# Designing a minibinder for BTBD19

The target is human BTB/POZ domain-containing protein 19 (BTBD19).

Target sequence: MEPLGLVVHGKAEPFSAALRSLVNNPRYSDVCFVVGQERQEVFAHRCLLACRCNFFQRLLGTEPGPGVPSPVVLSTVPTEAFLAVLEFLYTNSVKLYRHSVLEVLTAAVEYGLEELRELCLQFVVKVLDVDLVCEALQVAVTFGLGQLQERCVAFIEAHSQEALRTRGFLELSAAALLPLLRSDKLCVDEAELVRAARSWARVGAAVLERPVAEVAAPVVKELRLALLAPAELSALEEQNRQEPLIPVEQIVEAWKCHALRRGDEARGAPCRRRRGTLPREHHRFLDLSFK

Starting binder: SKIVFIRIWAWRHDPERIIRYAWEEAREYAEEGYYVWIWIYGGTEEELRRILEALKELLEKAGLKVRVEIKDGTIWIEARE

Folding the sequences together gives this model.
Amino acid sequence: MEPLGLVVHGKAEPFSAALRSLVNNPRYSDVCFVVGQERQEVFAHRCLLACRCNFFQRLLGTEPGPGVPSPVVLSTVPTEAFLAVLEFLYTNSVKLYRHSVLEVLTAAVEYGLEELRELCLQFVVKVLDVDLVCEALQVAVTFGLGQLQERCVAFIEAHSQEALRTRGFLELSAAALLPLLRSDKLCVDEAELVRAARSWARVGAAVLERPVAEVAAPVVKELRLALLAPAELSALEEQNRQEPLIPVEQIVEAWKCHALRRGDEARGAPCRRRRGTLPREHHRFLDLSFK
Amino acid sequence: SKIVFIRIWAWRHDPERIIRYAWEEAREYAEEGYYVWIWIYGGTEEELRRILEALKELLEKAGLKVRVEIKDGTIWIEARE
């Protein structure tokens, strides 16, 4: 008969502090990372990485090299984010900051660190604001983080005018922009949304060295031009002549909606008012058409 | 062994620039004995498949052993001598 044993625990904080002292510490290190654009050296310990992370277990193997290991180059991860990952692996805790959490989240996804990923997601949601939300949406769409995507879309729906004016909005991929343009809940007038889409397409055109109209093509059908006042549609036609953004056929369909006083979903022209906007005078006839 | 990880955001760059950059970097690192991993994120399925096919062909023509995968808008490429 085996004797009964009791598990006893030392204090967690001194244990964690001892391990934290090894983060980026060349003492006892057996692997060196070269991290980021600045190619900063970061020292680490194979046993801690491998036992805490299957990605590093596979990457580093079981046989450490000689005293100064060959470098592992991580060309685009910022040093601060990589050190946060190491701190989590070494101590099972990490301090997260608004300015770096999306990079830590990215690294957590790449390294398969599910718990760190979830902790980063919770933190992002907690610190979400107008200036962060579009970048967070892009990360969510890029990595298929549906819960974060929903929270970002909901935040933008509630803060639409401000969010559309941010640099983060201008840098969205078409794939990340589409969920926003499809939303019935935006709190932004359609004329302003068209202007935002043009600004977005101009930035993409400059980066990709392609015409504005080609960059905009994947998303412009989601613009609800029938919601524009006739004067706004006329101004859009003039702007479109000078800098093509929207196919003429789409503008024609919007004029047809006004002339016939009906939405025509069979023609693919969405006429539904964004639920977060106040009704405008010219919408009264469209609302009757949609019902 | 020496290892390099290269991350590329596909929606920020023209596909031909992505292919050229990734191929030149992978080739240079592989010639120095590195085990090369490339992650390409974002882009449309069609764009990513075009990039993957071109990179696989170029890297294999350069004599590298290549393993590729596309999943959820991401290309993973592993290249080694």
């Amino acid at each position: 008969m085996e004797p009964l044993g009791l598990v006893v625990h030392g204090k967690a904080e001194p244990f964690s502090a001892a391990l934290r002292s090894l983060v980026n510490n060349p003492r006892y290190s057996d692997v060196c990372f070269v991290v980021g654009q600045e190619r900063q050296e970061v020292f680490a310990h194979r046993c801690l990485l491998a036992c805490r992370c299957n990605f590093f277990q596979r990457l580093l193997g079981t046989e450490p090299g000689p005293g100064v290991p060959s470098p592992v180059v991580l060309s685009t991860v910022p040093t601060e984010a990589f050190l946060a990952v190491l701190e989590f692996l070494y101590t099972n805790s990490v301090k997260l900051y608004r300015h770096s959490v999306l990079e830590v989240l990215t690294a957590a996804v790449e390294y398969g660190l599910e718990e760190l990923r979830e902790l980063c997601l919770q933190f992002v949601v907690k610190v979400l604001d107008v200036d962060l939300v579009c970048e967070a949406l892009q990360v969510a769409v890029t990595f298929g983080l549906g819960q974060l995507q929903e929270r970002c879309v909901a935040f933008i729906e509630a803060h639409s005018q401000e969010a559309l004016r941010t640099r983060g909005f201008l840098e969205l991929s078409a794939a990340a922009l589409l969920p926003l343009l499809r939303s019935d809940k935006l709190c932004v007038d359609e004329a302003e949304l068209v202007r935002a889409a043009r600004s977005w397409a101009r930035v993409g055109a400059a980066v990709l060295e392609r015409p504005v109209a080609e960059v905009a093509a994947p998303v412009v059908k989601e613009l609800r031009l029938a919601l524009l006042a006739p004067a706004e549609l006329s101004a859009l036609e003039e702007q479109n002549r000078q800098e093509p953004l929207i196919p003429v056929e789409q503008i024609v369909e919007a004029w047809k909606c006004h002339a016939l006083r009906r939405g025509d979903e069979a023609r693919g022209a969405p006429c539904r008012r964004r639920r977060g906007t106040l009704p405008r005078e010219h919408h009264r006839f469209l609302d009757l058409s949609f019902k | 062994s020496k290892i390099v990880f290269i991350r590329i955001w596909a929606w920020r760059h023209d596909p031909e620039r992505i292919i050229r950059y990734a191929w030149e970097e992978a080739r240079e690192y592989a010639e120095e004995g590195y085990y090369v991993w490339i992650w390409i994120y974002g882009g449309t399925e069609e764009e990513l498949r075009r990039i993957l096919e071109a990179l696989k062909e170029l890297l294999e023509k350069a004599g590298l052993k290549v393993r590729v995968e596309i999943k959820d808008g991401t290309i993973w490429i592993e290249a080694r001598e």

All structures and binding changes here are computed predictions, unconfirmed by measurement.

## The binder's strands and nearby loops

Problem 1. Each trial alters the template, the best binder so far. Binder loop residue D14 only grazes target L208. What does the swap D14→S do to predicted affinity?

Solution. It raises it, and S14 joins the template. Serine rests against target L208, while binder R50 comes near the similarly charged target R210. A small, neutral side chain probably sits more comfortably beside leucine than a charged aspartate does.

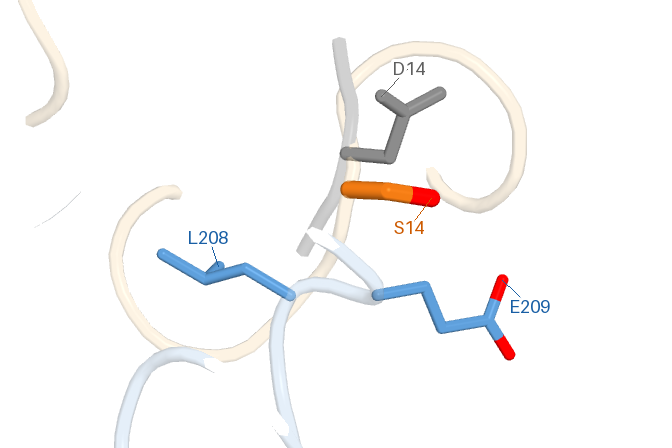
D14→S, with the old side chain in gray, the new one in orange, and target L208 and E209 in blue. Here and below, any dashes link polar atoms that lie close in one sampled model; a bond that most other predictions lack is treated as absent in the text.

Problem 2. On the binder's first strand, R7 touches target T76 and forms salt bridges with target E103 and E110. On its second, W39 lies against target F55 and E110. Is predicted binding preserved, improved or reduced following R7→N and W39→R?

Solution. Greatly reduced, so the template stays. No reliable bound arrangement emerges. Neutral asparagine cannot keep the salt bridges, which may explain the loss, but this trial does not separate the swaps.

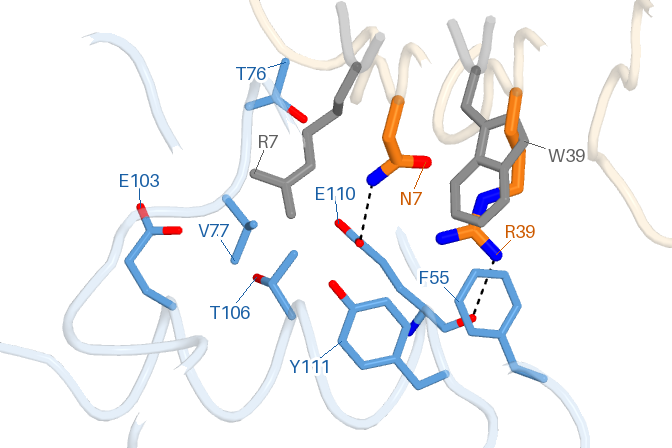
R7→N and W39→R, with target residues including F55, T76, E103 and E110.

Problem 3. Binder I3, on the first strand, touches target L59 and makes a backbone hydrogen bond with target V73. Is the effect of I3→F on computed affinity positive, negative or null?

Solution. Roughly null, and the template is unchanged. Phenylalanine keeps both contacts and adds a backbone bond with target P71. Either hydrophobic side chain seems able to cover the leucine.

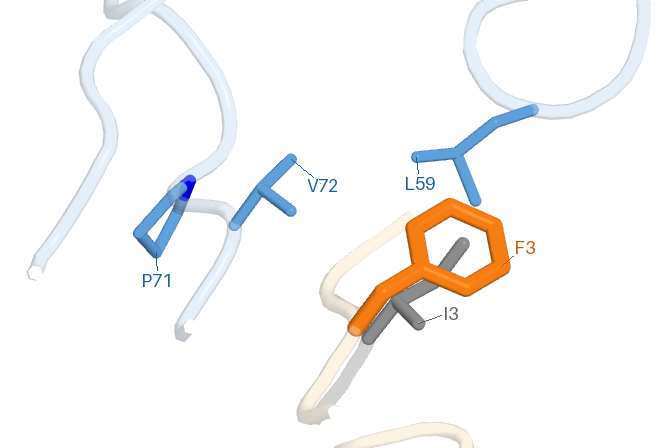
I3→F, with target L59, P71 and V72.

Problem 4. Binder Y35 and V36, on the second strand, have no lasting target contact. How is a variant with Y35→E and V36→I predicted to fare against the template?

Solution. It fares better, and both swaps carry forward. Neither new residue engages the target steadily. Binder Y34 gains contact with target P71, while binder F5 loses a hydrogen bond to target S75. These contacts do not explain the gain, and neither swap can be credited alone.

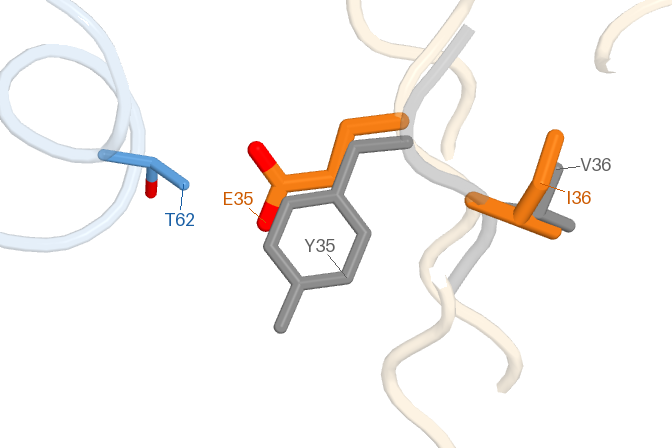
Y35→E and V36→I, with target T62.

Problem 5. Binder loop residue T44 has no regular partner on the target. With T44→S, would you expect a stronger or weaker binder?

Solution. Neither: predicted binding is comparable, and the template keeps T44. Serine also lacks a partner, which probably explains the tolerance. Elsewhere, binder S1 loses its hydrogen bond to target S70, and binder R7 its packing against target T76.

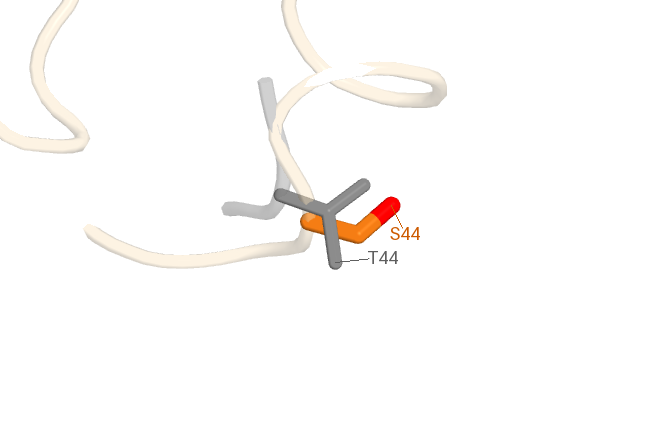
T44→S, with no target residue near enough to draw.

## Both ends of the first strand, and the first helix

Problem 6. The backbone of binder S1 hydrogen-bonds to target S70. Binder I3 touches target L59 and pairs with the backbone of target P71 and V73, while Y21, in the binder's first helix, makes no lasting contact. What do S1→D, I3→F and Y21→F do to predicted affinity?

Solution. They leave it about the same, and none is kept. F3 adds contact with target V72, D1 only brushes target S70 and P71, and F21 remains unengaged. Binder R7 loses its salt bridge to target E103, among other shifts, so gains and losses may cancel.

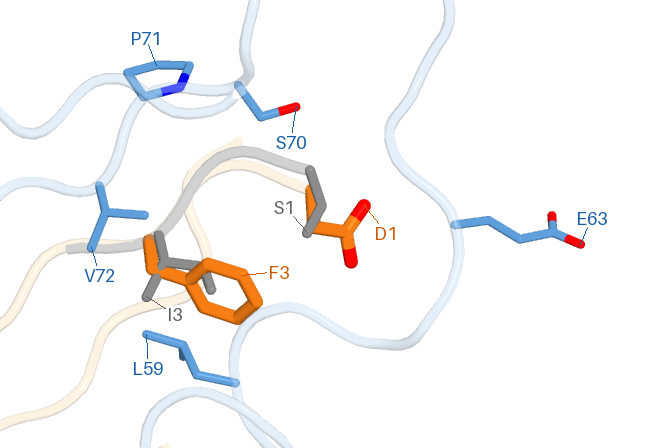
I3→F and S1→D, with target L59, E63, S70, P71 and V72.

Problem 7. Binder loop residue W11 rests on target Q138, T142 and S173. Y29, in the binder's first helix, hydrogen-bonds to target R39 and touches target V73. R67, on its third strand, lies near the similarly charged target R58. Do W11→S, Y29→D and R67→D preserve, improve or reduce modelled binding?

Solution. They reduce it sharply, and the template stands. S11 merely skims target S173, V207 and L208, and neither aspartate holds a target contact. Removing two aromatic surfaces probably outweighs any relief of charge repulsion, though each swap's share is unknown.

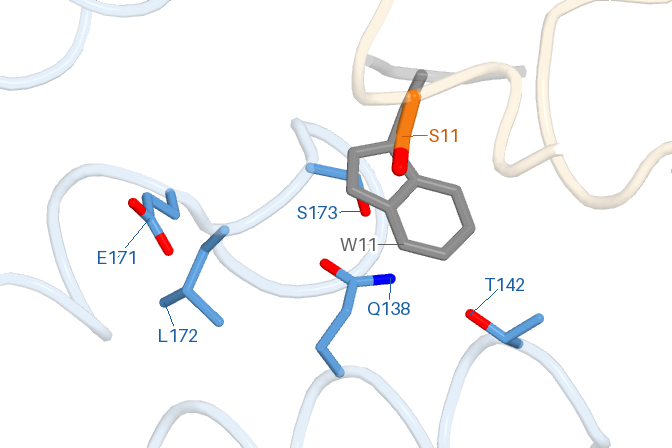
W11→S, with target Q138, T142, E171, L172 and S173.

Problem 8. Binder loop residue R12 just reaches target V207 and L208. Is the predicted effect of R12→K on affinity positive, negative or null?

Solution. Essentially null, so R12 stays. Lysine makes the same glancing contacts and keeps the positive charge, so the target probably meets a very similar surface.

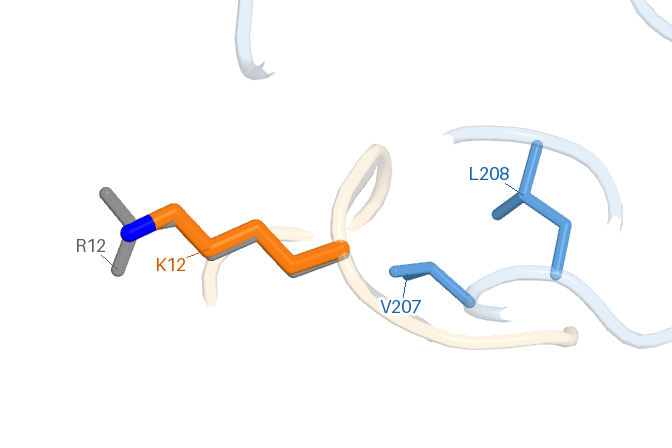
R12→K, with target V207 and L208.

Problem 9. In the template, which now carries E35 and I36, I3 touches target L59 and pairs with the backbone of target P71 and V73. How does I3→F fare in this setting?

Solution. It is predicted to fare slightly better, and F3 enters the template. The ring reaches target V72 as well as L59, although the backbone bond to target P71 is lost. Broader hydrophobic coverage may help, but the same swap is neutral in trial 3, so the benefit looks small and dependent on context.

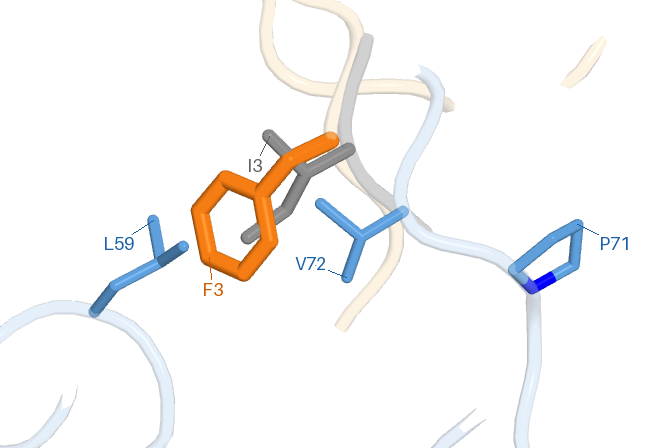
I3→F, with target L59, P71 and V72.

## The face of the binder's sheet

Problem 10. Binder F3 covers target L59 and V72, binder R12 grazes target V207 and L208, and binder W39 lies against target F55 and E110. Would F3→I, R12→K and W39→R give a stronger or weaker binder?

Solution. Neither: computed binding is comparable, and the template stays. I3 loses target V72, K12 still only grazes, and R39 hydrogen-bonds to the backbone of target E110. Binder F5 trades contact with target F55, L59 and V72 for E110. Arginine may suit these acidic surroundings, and its tolerance here suggests that R7→N, alone or in combination, drives the loss in trial 2.

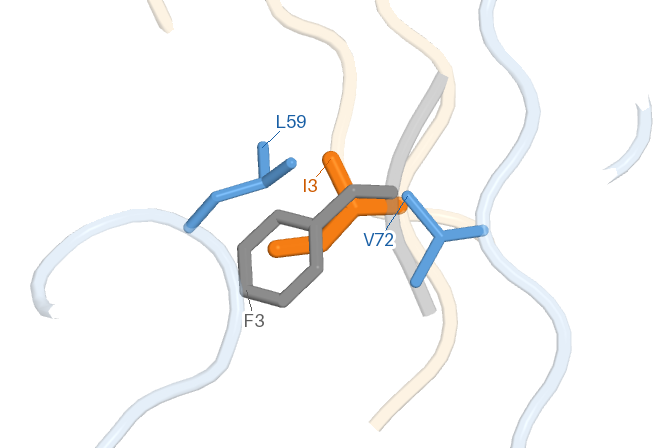
F3→I, with target L59 and V72.

Problem 11. Binder Y29 touches target V73. Y41, on the binder's second strand, hydrogen-bonds to target E110 and nestles against target E110, T142 and F143. What do Y29→I and Y41→V do to predicted affinity?

Solution. They reduce it greatly and are discarded. The variant has no dependable modelled complex from which to read contacts. Valine lacks tyrosine's reach and hydroxyl, a plausible cause, but losing Y29 may matter too.

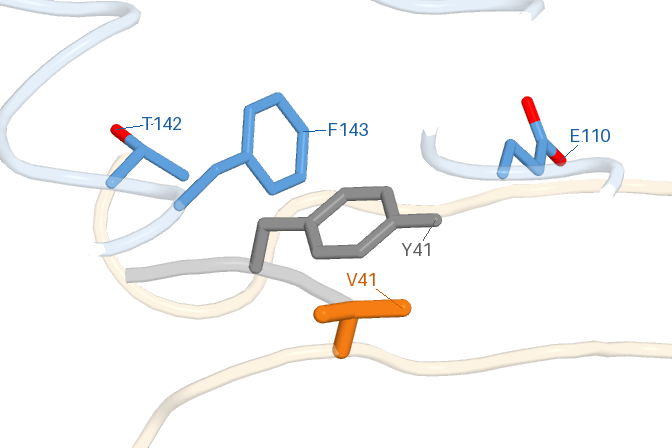
Y41→V, with target E110, T142 and F143.

## The start of the first strand and outlying positions

Problem 12. K2, on the binder's first strand, lightly touches target P71, and binder T44 has no regular partner. Is predicted binding preserved, improved or reduced following K2→T and T44→S?

Solution. Preserved, with no change of template. T2 touches target S70 and hydrogen-bonds to the backbone of target S70 and P71, while S44 stays unengaged. Losses elsewhere, including the salt bridge from binder R7 to target E103, may offset the new bonds.

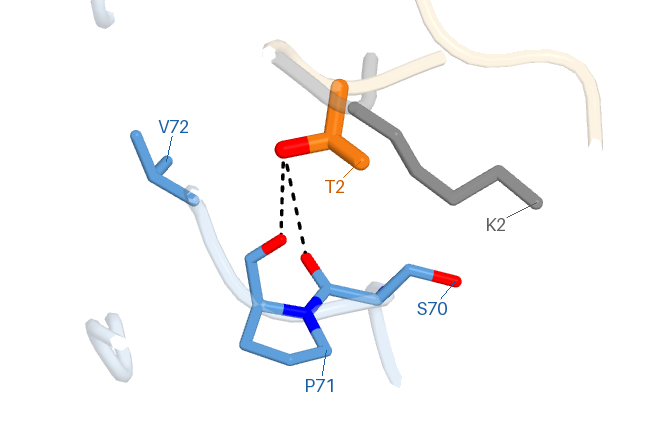
K2→T, with target S70, P71 and V72.

Problem 13. Binder F3 rests on target L59 and V72, binder R12 skims target V207 and L208, and binder R67 now has no lasting contact. Is the combined effect of F3→I, R12→K and R67→E on computed affinity positive, negative or null?

Solution. About null, so none carries forward. I3 gives up target V72 but gains a backbone bond with target P71, while K12 and E67 remain peripheral. Binder F5 loses contact with target F55, L59 and V72, and binder W37 may compensate by settling against target R58 and L59.

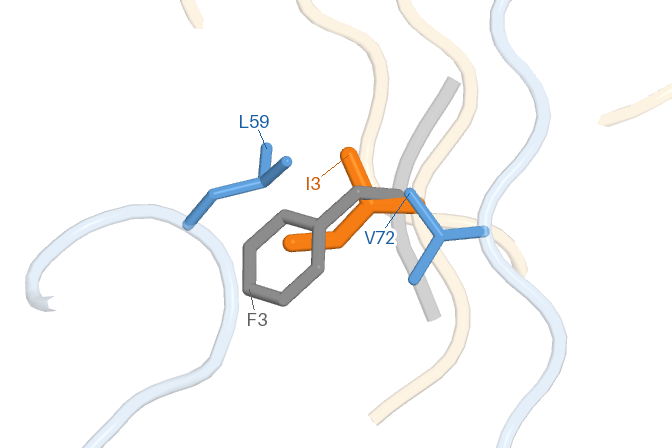
F3→I, with target L59 and V72.

Problem 14. Binder F3 contacts target L59 and V72, while E45, in the binder's second helix, has no regular partner. How is a variant with F3→I and E45→P predicted to fare against the template?

Solution. About equally, and the template is retained. I3 again exchanges contact with target V72 for a backbone bond with target P71, possibly a near-even trade. P45 makes no lasting contact, and proline is often tolerated at the start of a helix.

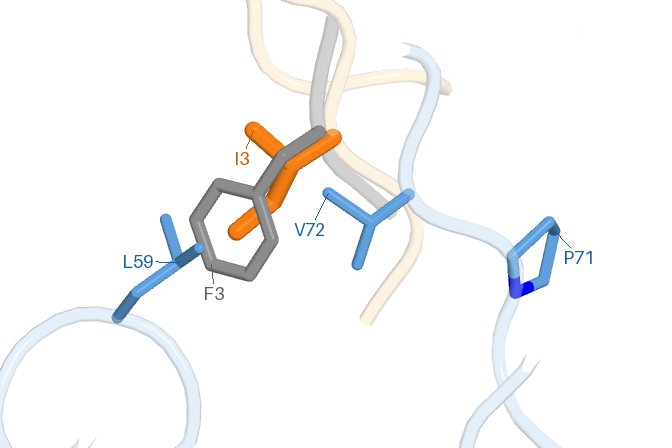
F3→I, with target L59, P71 and V72.

## The whole interface

The best design overall comes from trial 9. It carries I3→F, D14→S, Y35→E and V36→I, and is predicted to bind far better than the starting binder.

Final binder: SKFVFIRIWAWRHSPERIIRYAWEEAREYAEEGYEIWIWIYGGTEEELRRILEALKELLEKAGLKVRVEIKDGTIWIEARE

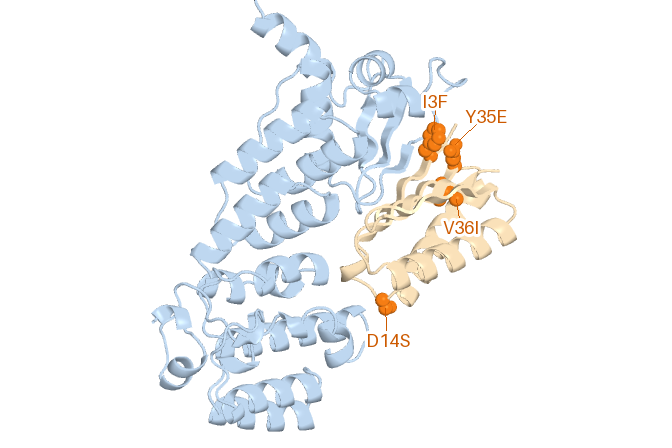
The final complex, with the target in pale blue, the binder in pale orange, and side chains that differ from the start as orange spheres.

The predictions favor a first strand that pairs with the target's backbone at V73 and S75 and presents hydrophobic side chains. Binder F5 covers target F55, L59, V72 and L74, and at binder position 3 phenylalanine has at most a slight edge over isoleucine.

Target E103 and E110 appear to want a long, positive side chain at binder position 7. Aromatics cover the neighboring surface: binder W9 meets target T106 and F143, binder W11 meets target Q138, T142 and S173, and binder Y41 adds a hydrogen bond to target E110. Binder position 39 can accept arginine, at least alongside other swaps with R7 intact. Beside target L208, small, neutral serine is favored over aspartate at binder position 14. Binder E35 and I36 are favored together, for reasons the contacts leave open.

Conservative swaps at binder positions 12 and 44 offer little predicted gain. The changes to avoid are those that put shorter side chains in place of binder R7, W11, Y29 or Y41, although each of these is tested only in combination with other swaps.